Q: The target is the CS domain of Wos2 from Schizosaccharomyces pombe: TQIPEVLWAQRSNKDDAEKNVIYLTVLIPDAVDPKINLTPEKLVIDSKSGANAHYAVQIDFFKDIDVEKSKYSVTGRYIFFVLYKKELQEEFWPRLT

The starting binder is a nanobody: QVQLVESGGGLVQAGGSLRLSCAASGFISDDYEMGWYRQAPGKQRELVAAIDSDGYTGYADFVKGRFTISRGNAKNTVYLQMNSLSVEDTAVYYCATWDIDEEYFFMKQYWGQGTQVTVSS

The predicted pose of the binder on its target:
């Protein structure tokens, strides 16, 4: 089982909820039957990749995510998440976890 | 593709100031952000400051008003003015930009090669 590379970026804005967001790319190419579990506290992914590879990762977030507002898409090259921060704040998260 | 070149790093005494510059070349979308990250040995890379296409800025909590990010929009250039530096600010500073399209679930990130900032006591 391999741990996928994770790329992320963020915006923070105390007045605009659409700008309180984490963008997360989880590099699992050709995901097969991906199991994705998102809670306010963490993201757990378990997926096959093509015929012979298997990826798993758990990301325990620095602060809570608004699961109901958040979305993701599985592409041929990665899984991309738009994760909305539950709290509106001007300060960036100092880290993803 | 986009290329980022940092400059302005060096050795400075505690309490001193440095101004970092980052010049981007190549195509960047109208809805991009630019920012500065840093990484000290043995630590994770951390966001220091960012500025979006509308000019709105954000800072990490540890900055505490000591650093200011600014932009020269015509040249895809950002600056980081760093004042009141301490030994804890010693790190390689990276310029980064990211192009994000939520409609198509797409993010590209571009990184510079980094500039060393060393703060002596």
């Amino acid at each position: 089982t391999q741990i996928p590379e994770v790329l992320w970026a963020q915006r923070s804005n105390k007045d605009d909820a659409e700008k309180n967001v984490i963008y997360l790319t989880v590099l699992i190419p050709d995901a097969v039957d991906p199991k994705i579990n998102l809670t306010p506290e963490k993201l757990v992914i378990d997926s096959k990749s093509g015929a012979n590879a298997h990826y798993a990762v758990q990301i325990d977030f620095f602060k809570d995510i608004d699961v109901e507002k958040s979305k993701y898409s599985v592409t041929g090259r990665y899984i991309f998440f738009v994760l909305y921060k539950k709290e509106l704040q001007e300060e960036f998260w100092p880290r993803l976890t | 593709q986009v290329q980022l070149v940092e400059s302005g790093g060096g050795l400075v005494q505690a309490g001193g100031s440095l101004r970092l510059s980052c010049a981007a070349s190549g195509f960047i979308s109208d809805d991009y952000e630019m920012g500065w990250y840093r990484q000290a040995p043995g630590k994770q890379r951390e966001l220091v400051a960012a500025i979006d296409s509308d000019g709105y800025t954000g800072y990490a909590d540890f900055v505490k008003g000591r650093f200011t990010i600014s932009r020269g929009n015509a040249k895809n250039t950002v600056y980081l003015q760093m004042n009141s530096l301490s030994v804890e600010d010693t790190a390689v500073y990276y310029c980064a930009t990211w192009d994000i399209d939520e409609e198509y679930f797409f993010m590209k990130q571009y990184w510079g090669q980094g500039t060393q900032v060393t703060v002596s006591s």

Where does it sit?

A: Against a strand surface that includes the target's L7, W8, Y23 and F80, with R11, K19 and F92 also at the site. Numbering is sequential along each chain, not an antibody scheme. All structures and binding effects here are computed and would need confirming by experiment.

Q: Tell me plainly whether Y56H with M107V helps or harms binding.

A: Neither, really, by prediction, so the parent sequence stays. The binder's Y56 in CDR2 rests on target N13, and its M107 in CDR3 lies against target L7, W8, Y23 and F80. The candidate has no reliable pose, so contacts cannot explain the tie.

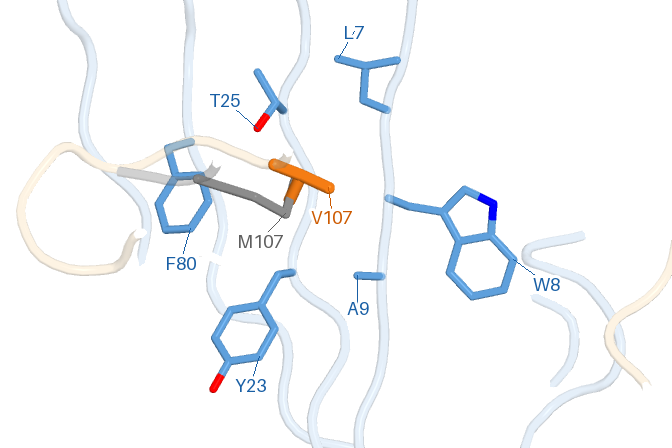
M107V, with the old side chain gray, the new one orange, and target residues including L7, W8, Y23 and F80 blue. Only one of the repeated predictions is pictured each time, with dashes for its possible hydrogen bonds; the discussion ignores those that don't recur across predictions.

Q: Do A50V and Y59M in CDR2 cost us anything?

A: No, predicted binding holds, though neither is kept. Valine touches target F92 as alanine does, while methionine gives up the tyrosine's faint contact there. Elsewhere, a salt bridge to target K19 appears and one to R11 disappears, perhaps balancing out.

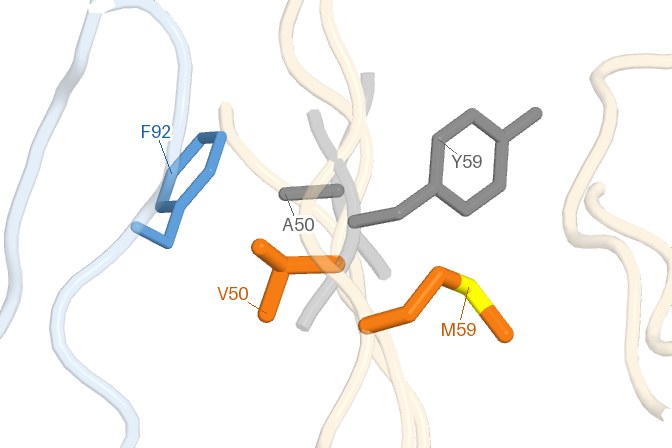
A50V and Y59M beside target F92.

Q: Does E33I make this a weaker binder?

A: No, a stronger one in the model, and it becomes the parent sequence. This CDR1 glutamate both leans on target R11 and forms a salt bridge with it, while isoleucine keeps only the packing. The charge pair seems dispensable, and a nonpolar side chain may sit more easily along the arginine's hydrocarbon stem.

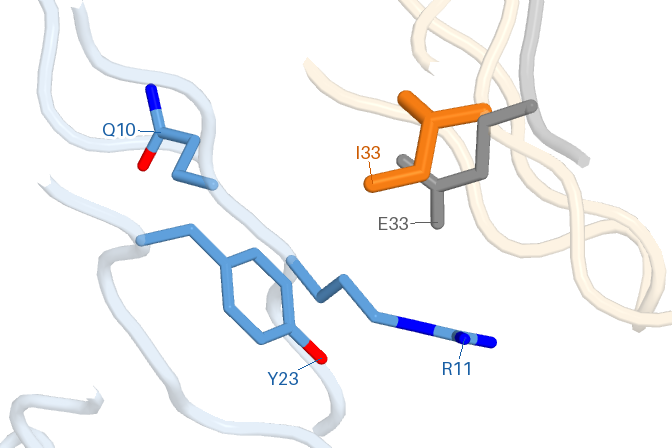
E33I with target Q10, R11 and Y23.

Q: How would binding shift with F105G and M107L in CDR3?

A: It is predicted to stay about level, and neither carries forward. Glycine loses the ring's contacts with target S73 and F80 but preserves a backbone hydrogen bond to Y78. Leucine still reaches target L7 and W8, but not Y23 or F80. A new hydrogen bond from binder W98 to the backbone of target W8 may compensate.

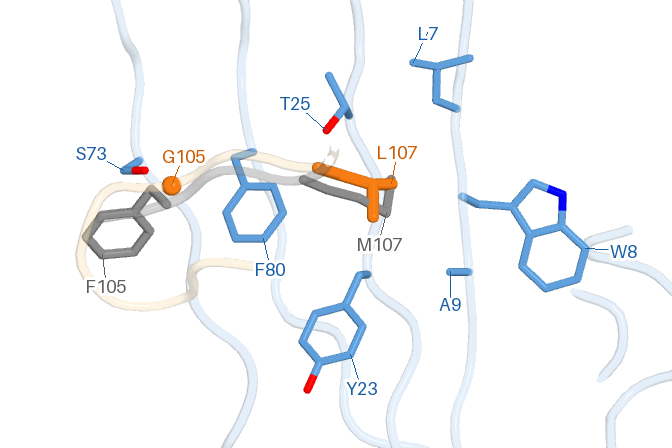
F105G and M107L with target L7, W8, Y23, S73 and F80.

Q: Does F105P help or harm?

A: It harms predicted binding badly and is dropped. No dependable pose emerges. Since the glycine candidate tolerates losing the ring, the backbone is the likelier cause: proline restricts the loop and lacks an amide hydrogen, which could disrupt the bond to target Y78.

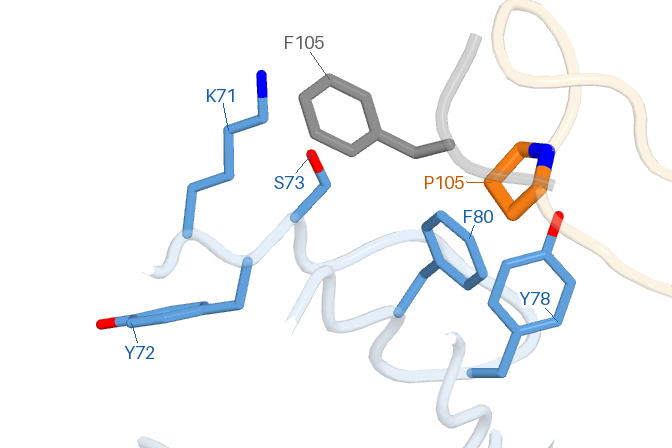
F105P with target S73, Y78 and F80.

Q: Is there any cost to Y56Q?

A: No, modelled binding is about the same, and the parent sequence stands. Glutamine only brushes target S12, N13 and E90, whereas tyrosine lies against N13. That contact may matter little, or gains elsewhere, such as binder D61 meeting target P94, may offset it.

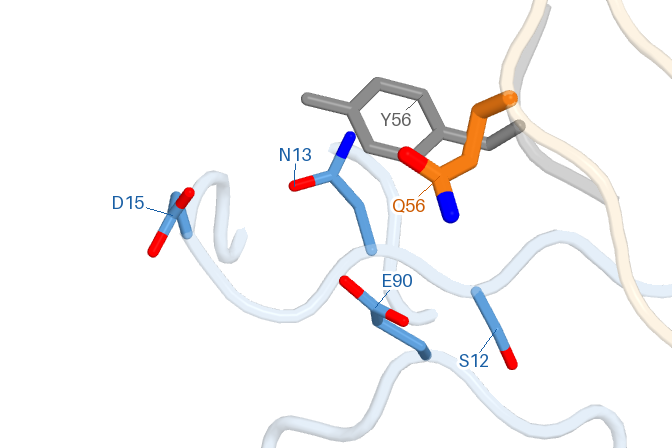
Y56Q with target S12, N13, D15 and E90.

Q: Do I33Y and F105I together weaken the binder?

A: Yes, it is predicted to be weaker, so both are discarded. They replace residues that touch target R11 and target S73 and F80, respectively. With two mutations and no trustworthy pose, neither can be singled out.

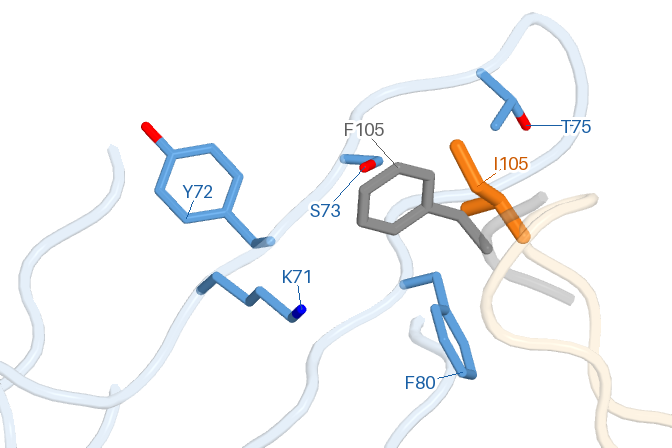
F105I, from the candidate with I33Y, near target K71, S73 and F80.

Q: What would happen to binding with I33E and F105I?

A: It is expected to weaken, leaving the parent sequence in place. The pose is again uncertain. Both this candidate and the previous one carry I105, whose branching near the backbone might strain the loop, but restoring E33 also undoes an earlier gain.

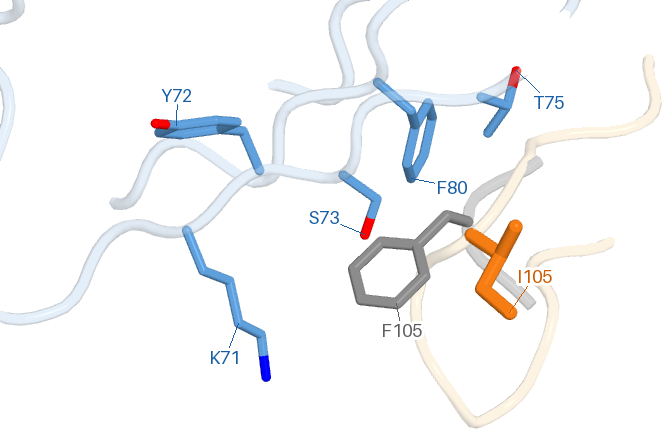
F105I, from the candidate with I33E, near target K71, S73 and F80.

Q: Plainly, does I33N with M107E help or harm?

A: It helps, by prediction, and this becomes the parent sequence. Asparagine trades packing on target R11 for a hydrogen bond to the Q10 backbone. Glutamate leaves target L7, W8 and Y23, hydrogen-bonds to T25 and Y78, and lies against Y78 and F80. Threonine and tyrosine hydroxyls are natural partners for a carboxylate.

The pose also shifts: framework Y37 bonds to the backbone of target W8, and framework R45 forms a salt bridge with target E5. The gain could come from either mutation or from their joint effect on the pose.

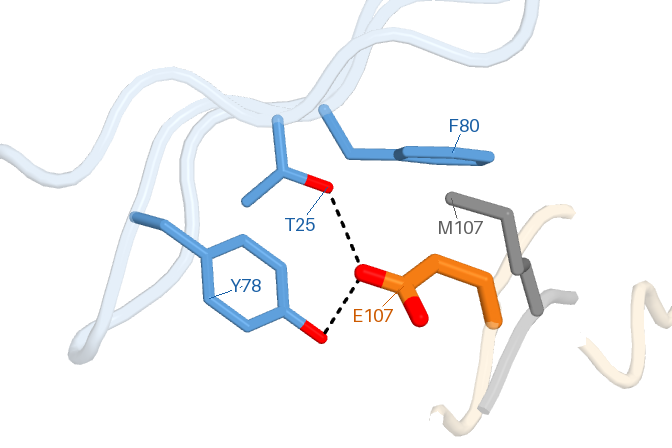
M107E with target T25, Y78 and F80, the old binder laid onto the new pose.

Q: Do N33Q and T57F cost us binding?

A: Yes, the computed loss is large, and neither is kept. The longer glutamine might miss the bond to the target's Q10 backbone. In CDR2, T57 only grazes target F92, and a bulky ring might not fit there. Without a reliable pose, both ideas are guesses.

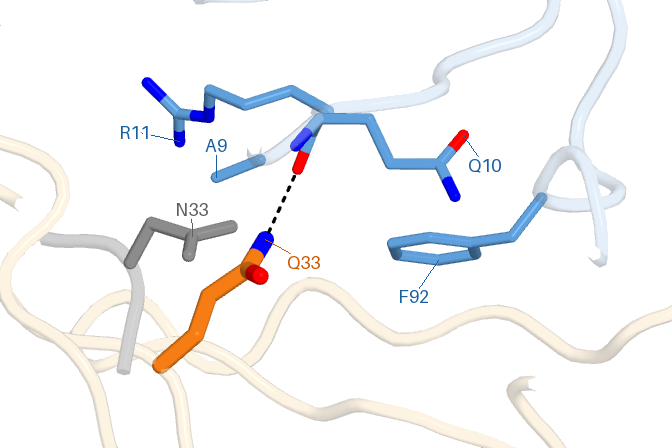
N33Q with target A9, Q10, R11 and F92.

Q: Is the binder weaker with N33Y and F106M?

A: No, slightly stronger in the prediction, and both enter the parent sequence. Tyrosine exchanges the backbone hydrogen bond for packing against target A9 and Q10, a stretch its broad ring may cover well. In CDR3, F106 skims target F80, while methionine finds no lasting partner. Binder D31 also gains a salt bridge to target K19.

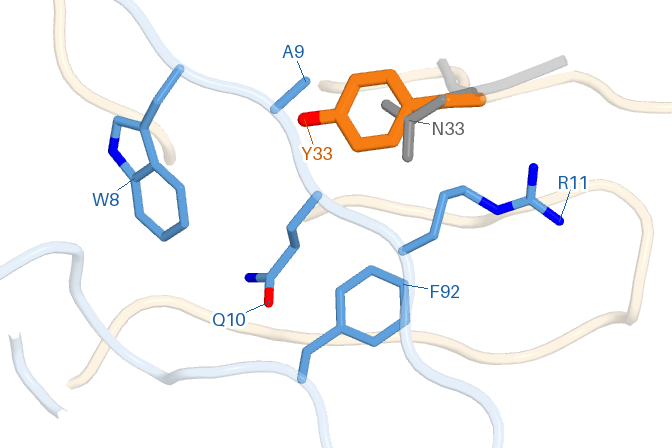
N33Y with target W8, A9, Q10 and R11.

Q: How would binding shift if the binder took on Y33N alone?

A: It is predicted to weaken sharply, so Y33 stays. The ring that covers target A9 and Q10 is gone, and no clear pose remains. This candidate differs from the previous parent sequence only by M106, which suggests that tyrosine supplies the preceding gain and that methionine is a liability alongside N33.

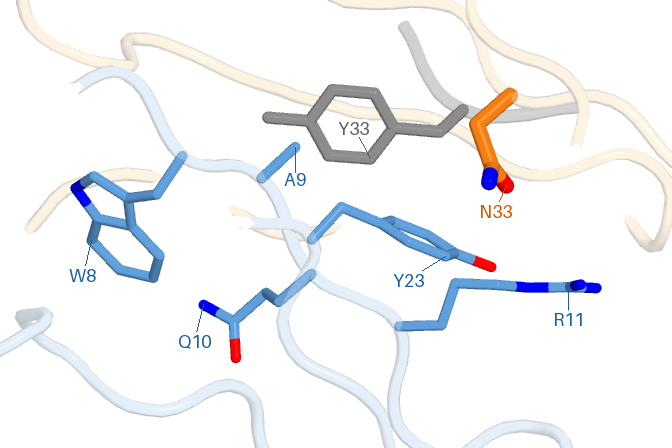
Y33N with target A9, Q10, R11 and Y23.

Q: Tell me whether Y33E with F105Q helps or harms.

A: It greatly harms modelled binding and is set aside. Two rings give way to polar side chains: Y33 on target A9 and Q10, and F105, which now touches target K71, Y72, S73, F80 and V82. Lost packing is a plausible cause, but the pose is unresolved and the effects cannot be separated.

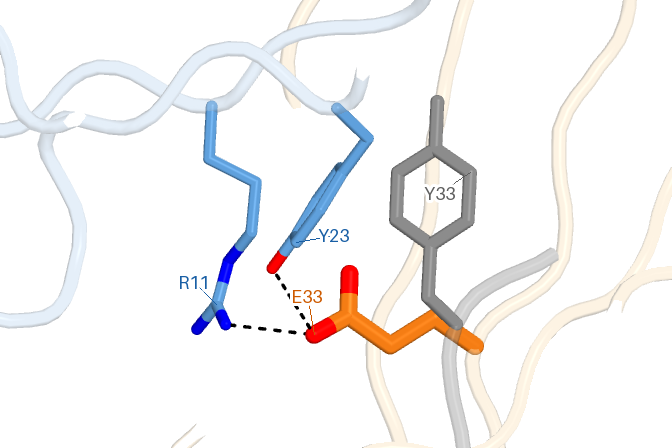
Y33E with target R11 and Y23, the old binder laid onto the new pose.

Q: Would I100R and E107I cost anything?

A: Yes, a great deal of predicted binding, so neither is adopted. I100 in CDR3 sits against target Y23 and F80, where a long, charged arginine may fit poorly. Isoleucine at 107 cannot make side-chain hydrogen bonds to target T25 and Y78. No firm pose confirms either explanation.

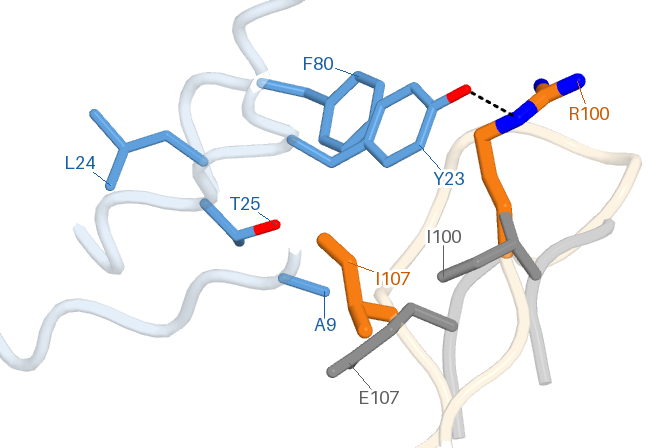
I100R and E107I with target Y23, T25 and F80, the old binder laid onto the new pose.

Q: Which candidate comes out best overall?

A: The one carrying E33Y, F106M and M107E relative to the start: QVQLVESGGGLVQAGGSLRLSCAASGFISDDYYMGWYRQAPGKQRELVAAIDSDGYTGYADFVKGRFTISRGNAKNTVYLQMNSLSVEDTAVYYCATWDIDEEYFMEKQYWGQGTQVTVSS

It is predicted to bind far better than the starting nanobody, with moderate confidence in the interface.

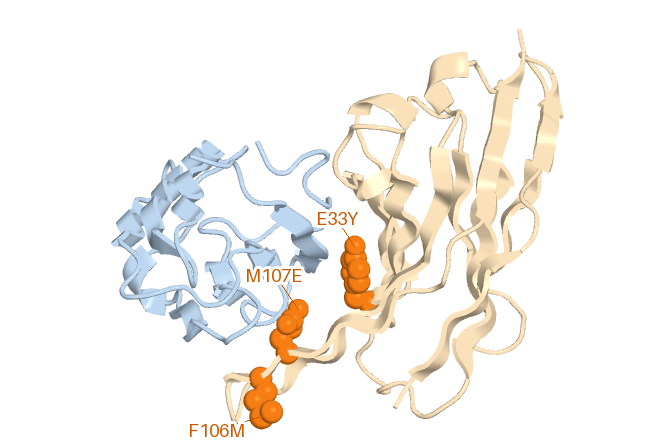
The final complex, with the target pale blue, the binder pale orange and side chains that differ from the start as orange spheres.

Q: So what does this target want from a binder?

A: The predictions favor nonpolar CDR3 side chains across the strands: W98 on target L7, W8, A9 and Y23, I100 on Y23 and F80, and F105 on K71 through S73, F80 and V82. Around them, binder D31, D52 and D54 pair with the target's basic R11 and K19 patch, and framework R45 pairs with E5, although no mutation tests those charges or W98.

Binder position 33 favors an uncharged side chain that fits the pose, with tyrosine preferred in the final design. Position 107 suits a glutamate that hydrogen-bonds to target T25 and Y78, though its benefit is never isolated. Binder positions 50, 56 and 59 tolerate the mutations tried, and M106 shows no benefit of its own.

The predictions argue against proline at 105 and against asparagine at 33 alongside M106. On evidence from pairs only, they also discourage isoleucine or glutamine at 105, N33Q with T57F, and I100R with E107I.